Researcher: What is the target, and where does the binder sit?

Modeller: It is a DUF982 domain-containing protein from Mesorhizobium. The binder, a nanobody, is modelled against a mostly helical surface with both hydrophobic and charged side chains. All structures and binding outcomes here are computational estimates, and none has been measured.

Researcher: The target sequence is: MTGLSRFERPVVVRVGRHSSERIVFEVNDAAAILLRDLDRQTVKRKLAMDACLQVLRGEAHPPVARRAFVAAALEAKILRSD

The starting nanobody, numbered sequentially rather than by an antibody scheme, is: EVQLLESGGGLVQPGGSLRLSCAASGFTFSHALMSWVRQAPGKGPEWVSAIIVIIGVTDYADSVKGRFTISRDNSKNTLYLQMNSLRAEDTAVYYCAKIEFSDSSWFEYRGQGTLVTVSS

A model of the two together, with the target as the first chain:
């Protein structure tokens, strides 16, 4: 799990009431943000969570989760850099 | 087949504590997103807490933050809710739930529930 869940490039998002920047290096961090920090249940949020969990289960590779997380973050208007 | 069985409810005084358990079977527990939902008499269901079981990341409704703790024991396929500093407004039937990701509405499987009554 360690190392196998890391993104090749970090994703930067702005989350929380204070719009704090978070640098997302791995699938664990992306999953935590998807659970805690997105206000709306959307299809892209659900697909991103599913992709993250597939990677954590060993059923997919981190780029799949990264792409889905970026799409969800963009929809939620929190994406700063990918 | 997903099966969830809640237990540990009962009558408790305000300020008291109670620990709920949920025995899970019919799926790989460690791979799940699990939650607690409650329904007070005459009200709709209210989400309480959730956990990404495999990595232990949790979240809570504002109404219970600092008082309730979700946890799990993967070796026993069991989800827990530790409830401290209980208030009358916590009176409800508490349901253990598994979130189904293939459902665009975050469909949940849930058990029959366990009643928690907080009363003097």
């Amino acid at each position: 799990m360690t190392g196998l869940s890391r993104f090749e490039r970090p994703v930067v998002v702005r989350v929380g009431r204070h719009s704090s920047e978070r640098i997302v290096f791995e699938v664990n961090d992306a999953a935590a943000i998807l659970l805690r920090d997105l206000d709306r249940q959307t299809v892209k949020r659900k697909l991103a969570m599913d992709a993250c969990l597939q990677v954590l289960r060993g059923e997919a590779h981190p780029p799949v989760a990264r792409r889905a997380f970026v799409a969800a973050a963009l929809e939620a208007k929190i994406l700063r850099s990918d | 087949e997903v099966q969830l069985l809640e237990s540990g409810g009962g009558l408790v005084q305000p300020g008291g504590s109670l620990r709920l358990s949920c025995a899970a079977s019919g799926f790989t527990f460690s791979h799940a997103l699990m939650s607690w939902v409650r329904q007070a008499p005459g009200k709709g269901p209210e989400w309480v807490s959730a956990i990404i079981v495999i990595i232990g990341v949790t979240d809570y409704a504002d109404s219970v933050k600092g008082r309730f703790t979700i946890s799990r024991d993967n070796s026993k396929n069991t989800l827990y809710l530790q409830m401290n500093s209980l208030r009358a407004e916590d009176t409800a039937v508490y349901y253990c739930a598994k979130i189904e990701f293939s459902d665009s509405s975050w469909f949940e499987y849930r058990g029959q529930g366990t009643l928690v009554t907080v009363s003097s």

Each round modifies the best design so far, the parent. What comes of changing the binder's valine 57 to tyrosine and tryptophan 106 to phenylalanine?

Modeller: Val57 in CDR2 rests on target Ala32, and Trp106 in CDR3 lies against target Lys46. The pair is predicted to destabilize the complex severely. No reliable pose emerges, though tyrosine may be too bulky beside Ala32.

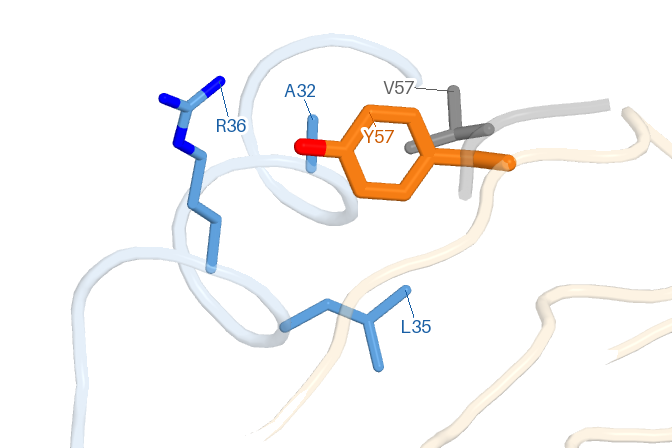
Binder valine 57 to tyrosine, with the old side chain gray, the new one orange, and target Ala32, Leu35 and Arg36 blue. Throughout, dashed lines are the polar contacts of just the one model drawn; some don't hold up in repeat predictions, and the text doesn't count them.

Researcher: What about isoleucine 54 to phenylalanine with serine 104 to valine?

Modeller: Ile54 in CDR2 contacts target Leu56, while Ser104 in CDR3 grazes target Val43. This variant is far less likely to bind, by the model. Both substitutions add bulk, but without a dependable structure, crowding is only a guess.

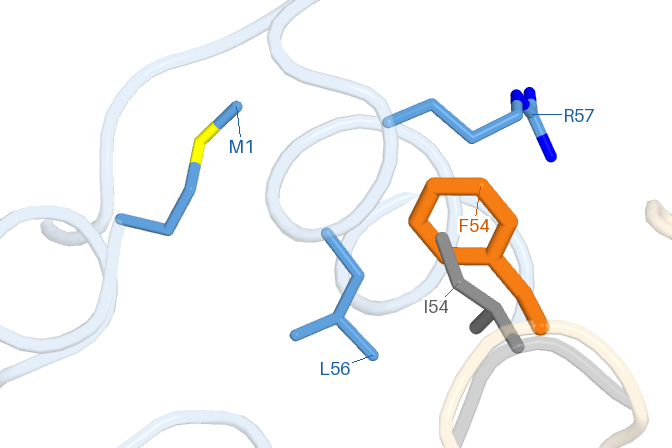
Binder isoleucine 54 to phenylalanine, near target Leu56 and Arg57.

Researcher: And isoleucine 52 to glutamate with tryptophan 106 to tyrosine?

Modeller: Ile52 in CDR2 nestles among target Ala31, Leu35 and Met49, and Trp106 meets target Lys46. The changes are expected to reduce affinity sharply. The binder's placement is uncertain, but burying a charge in that hydrophobic patch would plausibly be costly.

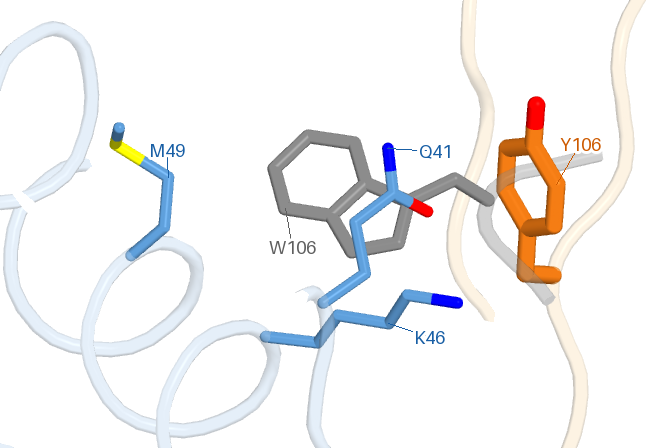
Binder tryptophan 106 to tyrosine, overlaid on the parent's pose near target Gln41, Lys46 and Met49.

Researcher: Suppose valine 57 to tyrosine comes with serine 105 to tryptophan instead.

Modeller: Val57 sits on target Ala32, and Ser105 in CDR3 only brushes target Lys46. This is predicted to destabilize the complex, again with no trustworthy pose. Tyr57 is shared with the first round, which casts suspicion on it without isolating it.

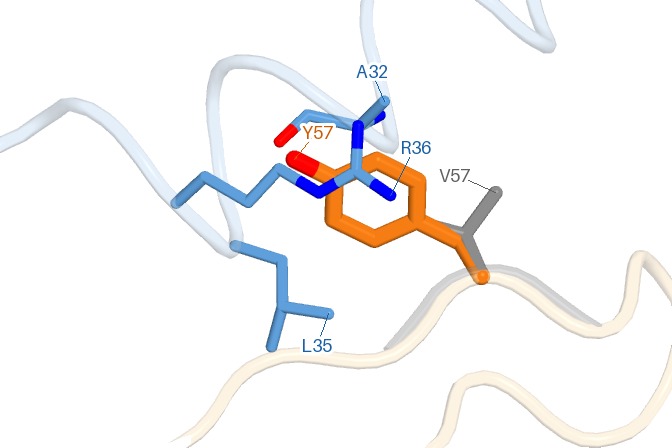
Binder valine 57 to tyrosine, overlaid on the parent's pose near target Ala32, Leu35 and Arg36.

Researcher: How do alanine 50 to valine and serine 104 to alanine fare?

Modeller: Ala50 in CDR2 scarcely reaches target Leu35, and Ser104 skims target Val43. Together the substitutions are expected to enhance affinity, and this becomes the parent. Val50 now presses against Leu35, while Ala104 lightly touches target Val43 and Lys46. Valine probably fills a small hydrophobic gap, although either change could carry the gain.

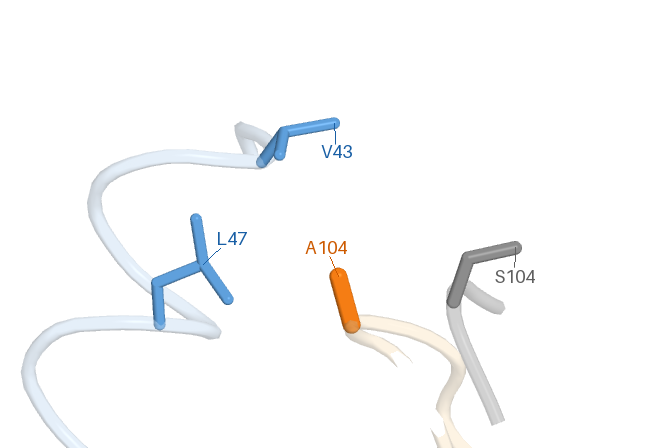
Binder serine 104 to alanine near target Val43 and Leu47, with the old binder overlaid on the new pose.

Researcher: From that parent, what about isoleucine 52 to threonine and valine 57 to leucine?

Modeller: Ile52 contacts target Ala31, Leu35 and Met49, and Val57 covers target Ala32. By the model, binding is much less likely, and the pose is unresolved. Threonine may supply too little hydrophobic surface, or leucine may overfill the space that valine occupies.

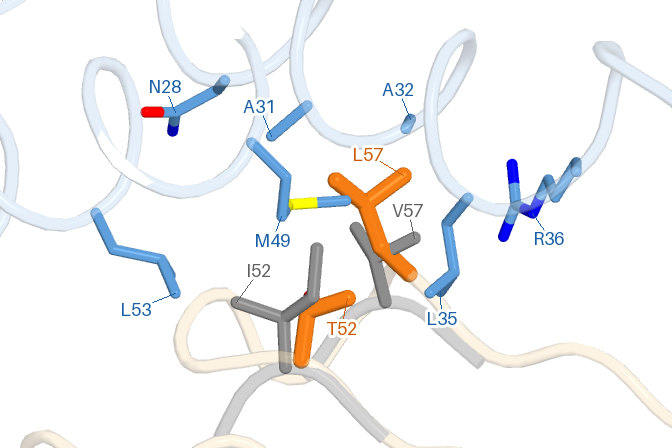
Binder isoleucine 52 to threonine and valine 57 to leucine, overlaid near target Ala31, Ala32, Leu35 and Met49.

Researcher: Take leucine 33 to asparagine with phenylalanine 101 to histidine.

Modeller: Leu33 in CDR1 makes glancing contact with target Leu35, Met49 and Leu53. Phe101 in CDR3 lies across target Met49, Asp50 and Leu53. The pair is predicted to destabilize the complex greatly. No clear arrangement results, but both changes bring polar groups to a largely greasy surface, a likely mismatch.

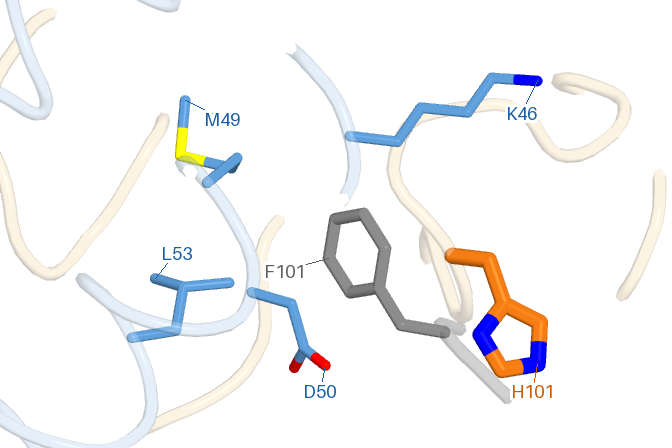
Binder phenylalanine 101 to histidine, overlaid near target Lys46, Met49, Asp50 and Leu53.

Researcher: What happens with histidine 31 to tyrosine and tryptophan 106 to phenylalanine?

Modeller: His31 in CDR1 leans on target Arg57 and makes a backbone hydrogen bond to it. In this parent, Trp106 touches target Gln41 and Lys46. A large reduction in affinity is expected. The model cannot place the variant with confidence, and the contacts do not explain why these ring swaps cost so much.

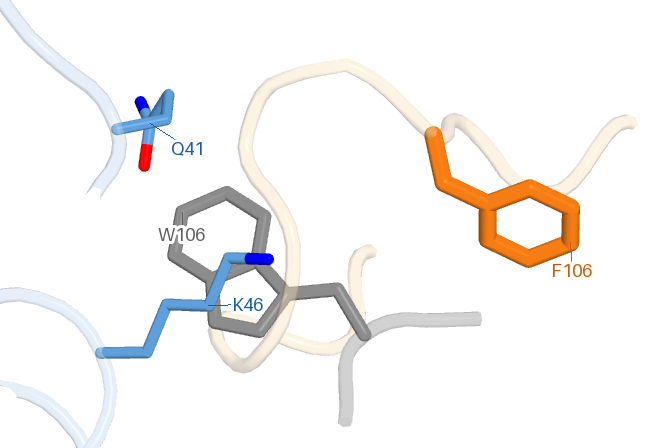
Binder tryptophan 106 to phenylalanine, overlaid near target Gln41 and Lys46.

Researcher: And threonine 58 to glutamine with aspartate 59 to tryptophan?

Modeller: Both are in CDR2. Thr58 makes a backbone hydrogen bond to target Arg36, and Asp59 lies against target Leu35 and Arg36. The model finds this variant far less likely to bind and gives it no settled pose. Replacing a small acid beside arginine with a large ring may spoil both fit and charge complementarity.

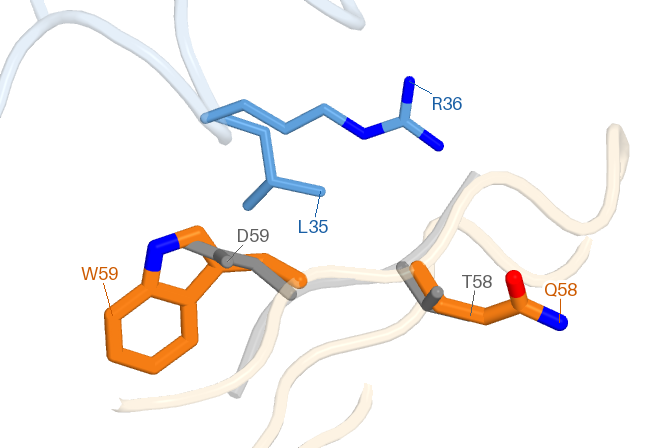
Binder threonine 58 to glutamine and aspartate 59 to tryptophan, near target Leu35 and Arg36.

Researcher: What of valine 50 to alanine and alanine 104 to glycine?

Modeller: Val50 contacts target Leu35, and Ala104 grazes target Val43 and Lys46. These substitutions are predicted to destabilize the complex strongly, leaving its geometry uncertain. Alanine presumably gives up the Leu35 packing, while glycine may loosen this part of CDR3.

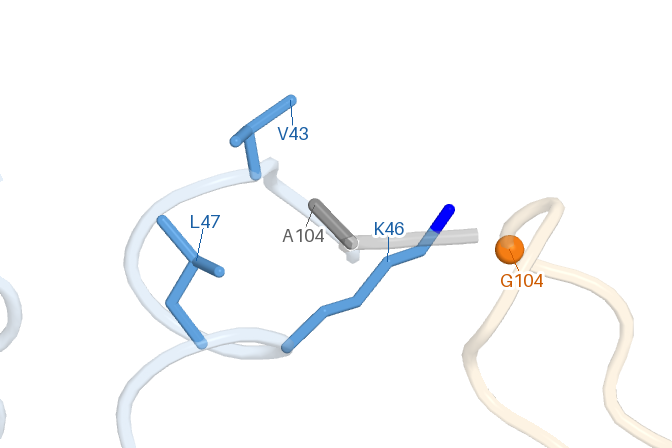
Binder alanine 104 to glycine, overlaid near target Val43, Lys46 and Leu47.

Researcher: How about isoleucine 55 to histidine with phenylalanine 101 to glutamate?

Modeller: Ile55 in CDR2 touches target Asn28 and Leu56, and Phe101 covers target Met49, Asp50 and Leu53. This round is expected to reduce affinity steeply. There is no reliable structure, but glutamate would remove the ring's packing and might be repelled by Asp50. His55 could also contribute.

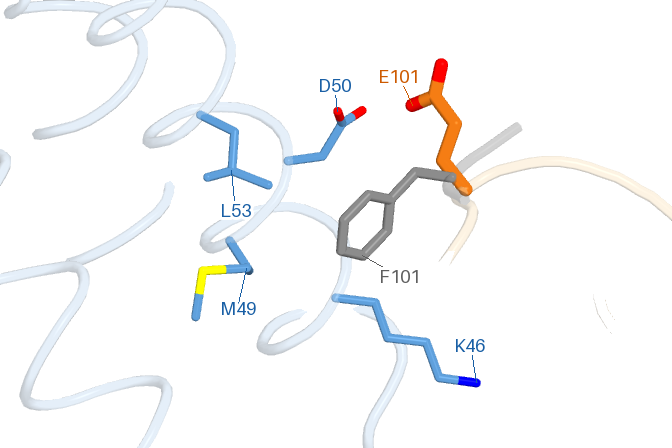
Binder phenylalanine 101 to glutamate, overlaid near target Lys46, Met49, Asp50 and Leu53.

Researcher: Consider leucine 33 to valine and aspartate 59 to serine.

Modeller: Leu33 skirts target Leu35, Met49 and Leu53, while Asp59 adjoins target Leu35 and Arg36. Binding becomes far less likely, by the model, with no convincing pose. Both side chains shrink and a negative charge disappears near Arg36, so packing and attraction may both suffer.

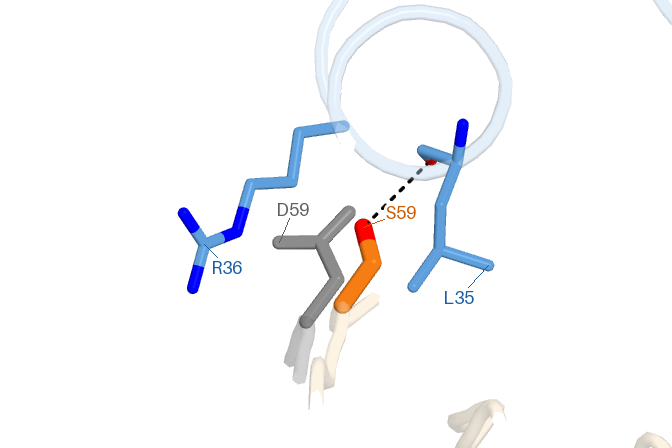
Binder aspartate 59 to serine, near target Leu35 and Arg36.

Researcher: What do isoleucine 52 to leucine and isoleucine 55 to valine do?

Modeller: Ile52 meets target Ala31, Leu35 and Met49, and Ile55 meets target Asn28 and Leu56. The prediction is a greatly destabilized complex, whose contacts cannot be read with confidence. Both replacements remain hydrophobic, which suggests that exact shape matters at one or both positions.

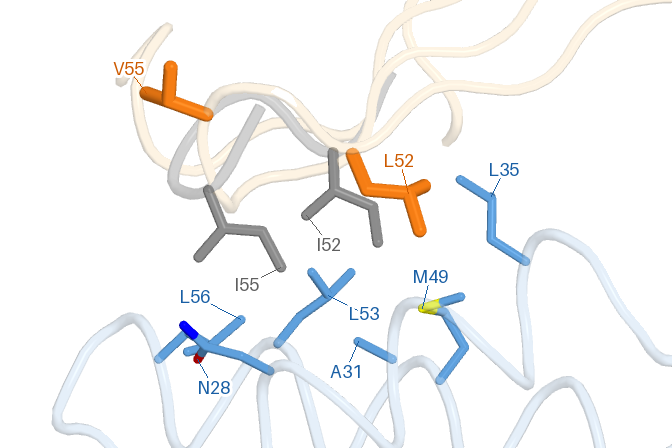
Binder isoleucine 52 to leucine and isoleucine 55 to valine, overlaid near target Asn28, Ala31, Leu35, Met49 and Leu56.

Researcher: And threonine 28 to isoleucine with aspartate 103 to glycine?

Modeller: Neither the binder's Thr28 in CDR1 nor its Asp103 in CDR3 keeps a steady contact with the target. The pair is predicted to stabilize the complex, so both enter the parent. Ile28 still has no lasting contact, Gly103 brushes target Leu47 and Asp50, and binder Ala104 settles onto target Val43. Removing an acid near Asp50 may ease repulsion, or glycine may let the loop approach, though a role for Ile28 is not excluded.

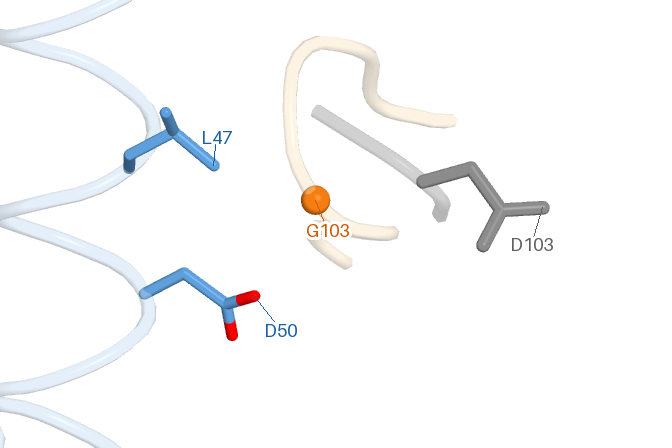
Binder aspartate 103 to glycine, near target Leu47 and Asp50.

Researcher: On that parent, what about valine 50 to tyrosine and tryptophan 106 to glutamine?

Modeller: Val50 rests against target Leu35, and Trp106 against target Lys46. These changes are expected to reduce affinity heavily. The pose is undetermined, but a gap that suits valine may have no room for a tyrosine ring.

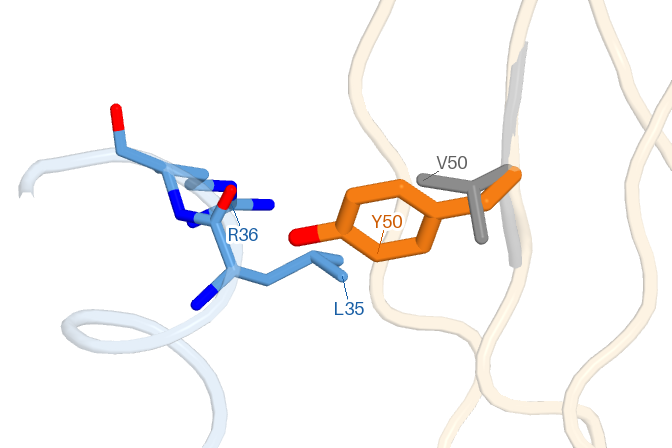
Binder valine 50 to tyrosine, overlaid near target Leu35 and Arg36.

Researcher: What comes of threonine 58 to glutamate and tryptophan 106 to glutamate?

Modeller: Thr58 has its backbone hydrogen bond to target Arg36, and Trp106 lies on target Lys46. The variant is far more likely to bind, by the model, and becomes the parent. Glu58 keeps the backbone bond and Glu106 keeps the Lys46 contact. Elsewhere, binder Ile54 gains packing against target Arg57, and binder Ala104 against target Leu47.

Each new acid sits by a basic residue, so charge complementarity is a reasonable inference, although no salt bridge is evident and neither substitution is tested alone. Since tryptophan is dispensable here, the earlier losses involving position 106 may reflect the accompanying substitutions or the lack of a negative charge.

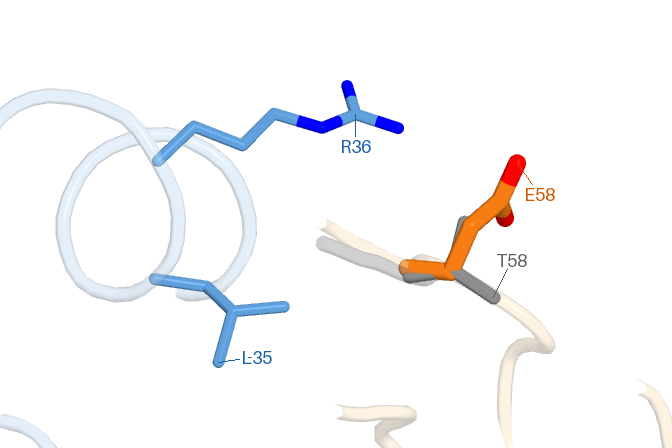
Binder threonine 58 to glutamate, near target Leu35 and Arg36.

Researcher: How do phenylalanine 101 to tryptophan and alanine 104 to serine fare?

Modeller: In this parent, Phe101 spans target Lys46, Met49, Asp50 and Leu53, and Ala104 contacts target Leu47. The pair is expected to reduce affinity. Trp101 loses Lys46 while keeping the other partners, and Ser104 still meets Leu47. The pose shifts, binder Ile54 leaves target Arg57, and binder Gly103 loses a backbone hydrogen bond to target Asp50. The larger ring may nudge the nanobody out of position, though serine could share the responsibility.

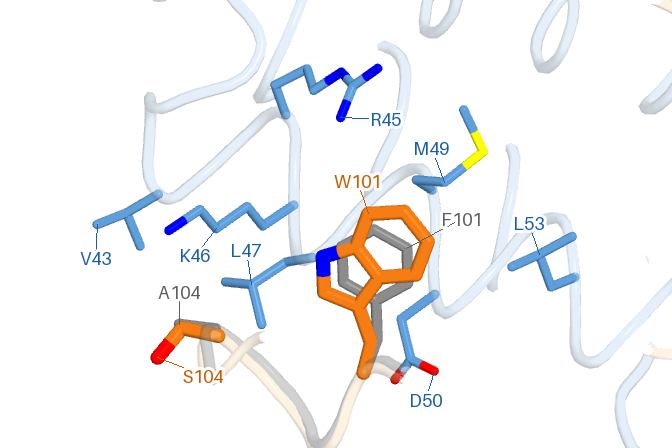
Binder phenylalanine 101 to tryptophan and alanine 104 to serine, near target Lys46, Leu47, Met49, Asp50 and Leu53.

Researcher: Which design ranks highest overall?

Modeller: The one combining Ile28, Val50, Glu58, Gly103, Ala104 and Glu106. By the model, it is far more likely to bind than the starting nanobody, and its interface is confidently predicted.

Its sequence is: EVQLLESGGGLVQPGGSLRLSCAASGFIFSHALMSWVRQAPGKGPEWVSVIIVIIGVEDYADSVKGRFTISRDNSKNTLYLQMNSLRAEDTAVYYCAKIEFSGASEFEYRGQGTLVTVSS

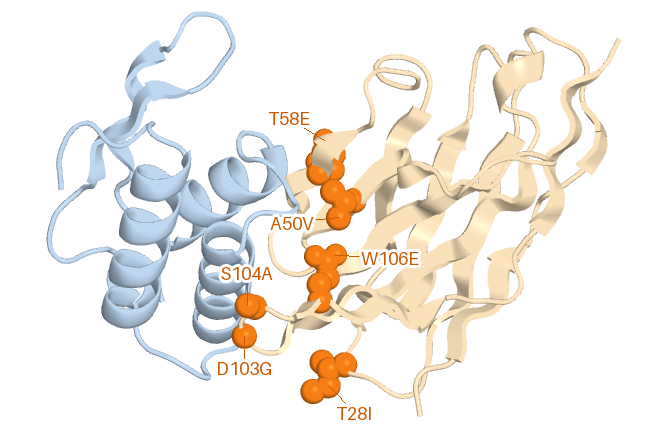
The whole final complex, with the target pale blue, the binder pale orange and the side chains that differ from the start as orange spheres.

Researcher: So what does this target want from a binder?

Modeller: The predictions favor a closely fitted hydrophobic center with acids beside it, though paired substitutions leave each individual preference tentative. In CDR2, that means Val50 and Ile52 on target Leu35, Val57 on target Ala32, and Ile54 and Ile55 on target Leu56. In CDR3, they favor Phe101 across target Met49 and Leu53, followed by small residues: Gly103 bonding through the backbone to target Asp50, and Ala104 against target Leu47.

Around that center, they favor binder Glu58 and Asp59 beside target Arg36, and binder Glu106 beside target Lys46, while binder His31 keeps its backbone bond to target Arg57. They disfavor polar or charged replacements at binder positions 52 and 101, and large rings at 50, 54, 57 and 59. Even conservative swaps among the CDR2 isoleucines call for caution, because the modelled fit appears to depend on shape as well as hydrophobicity.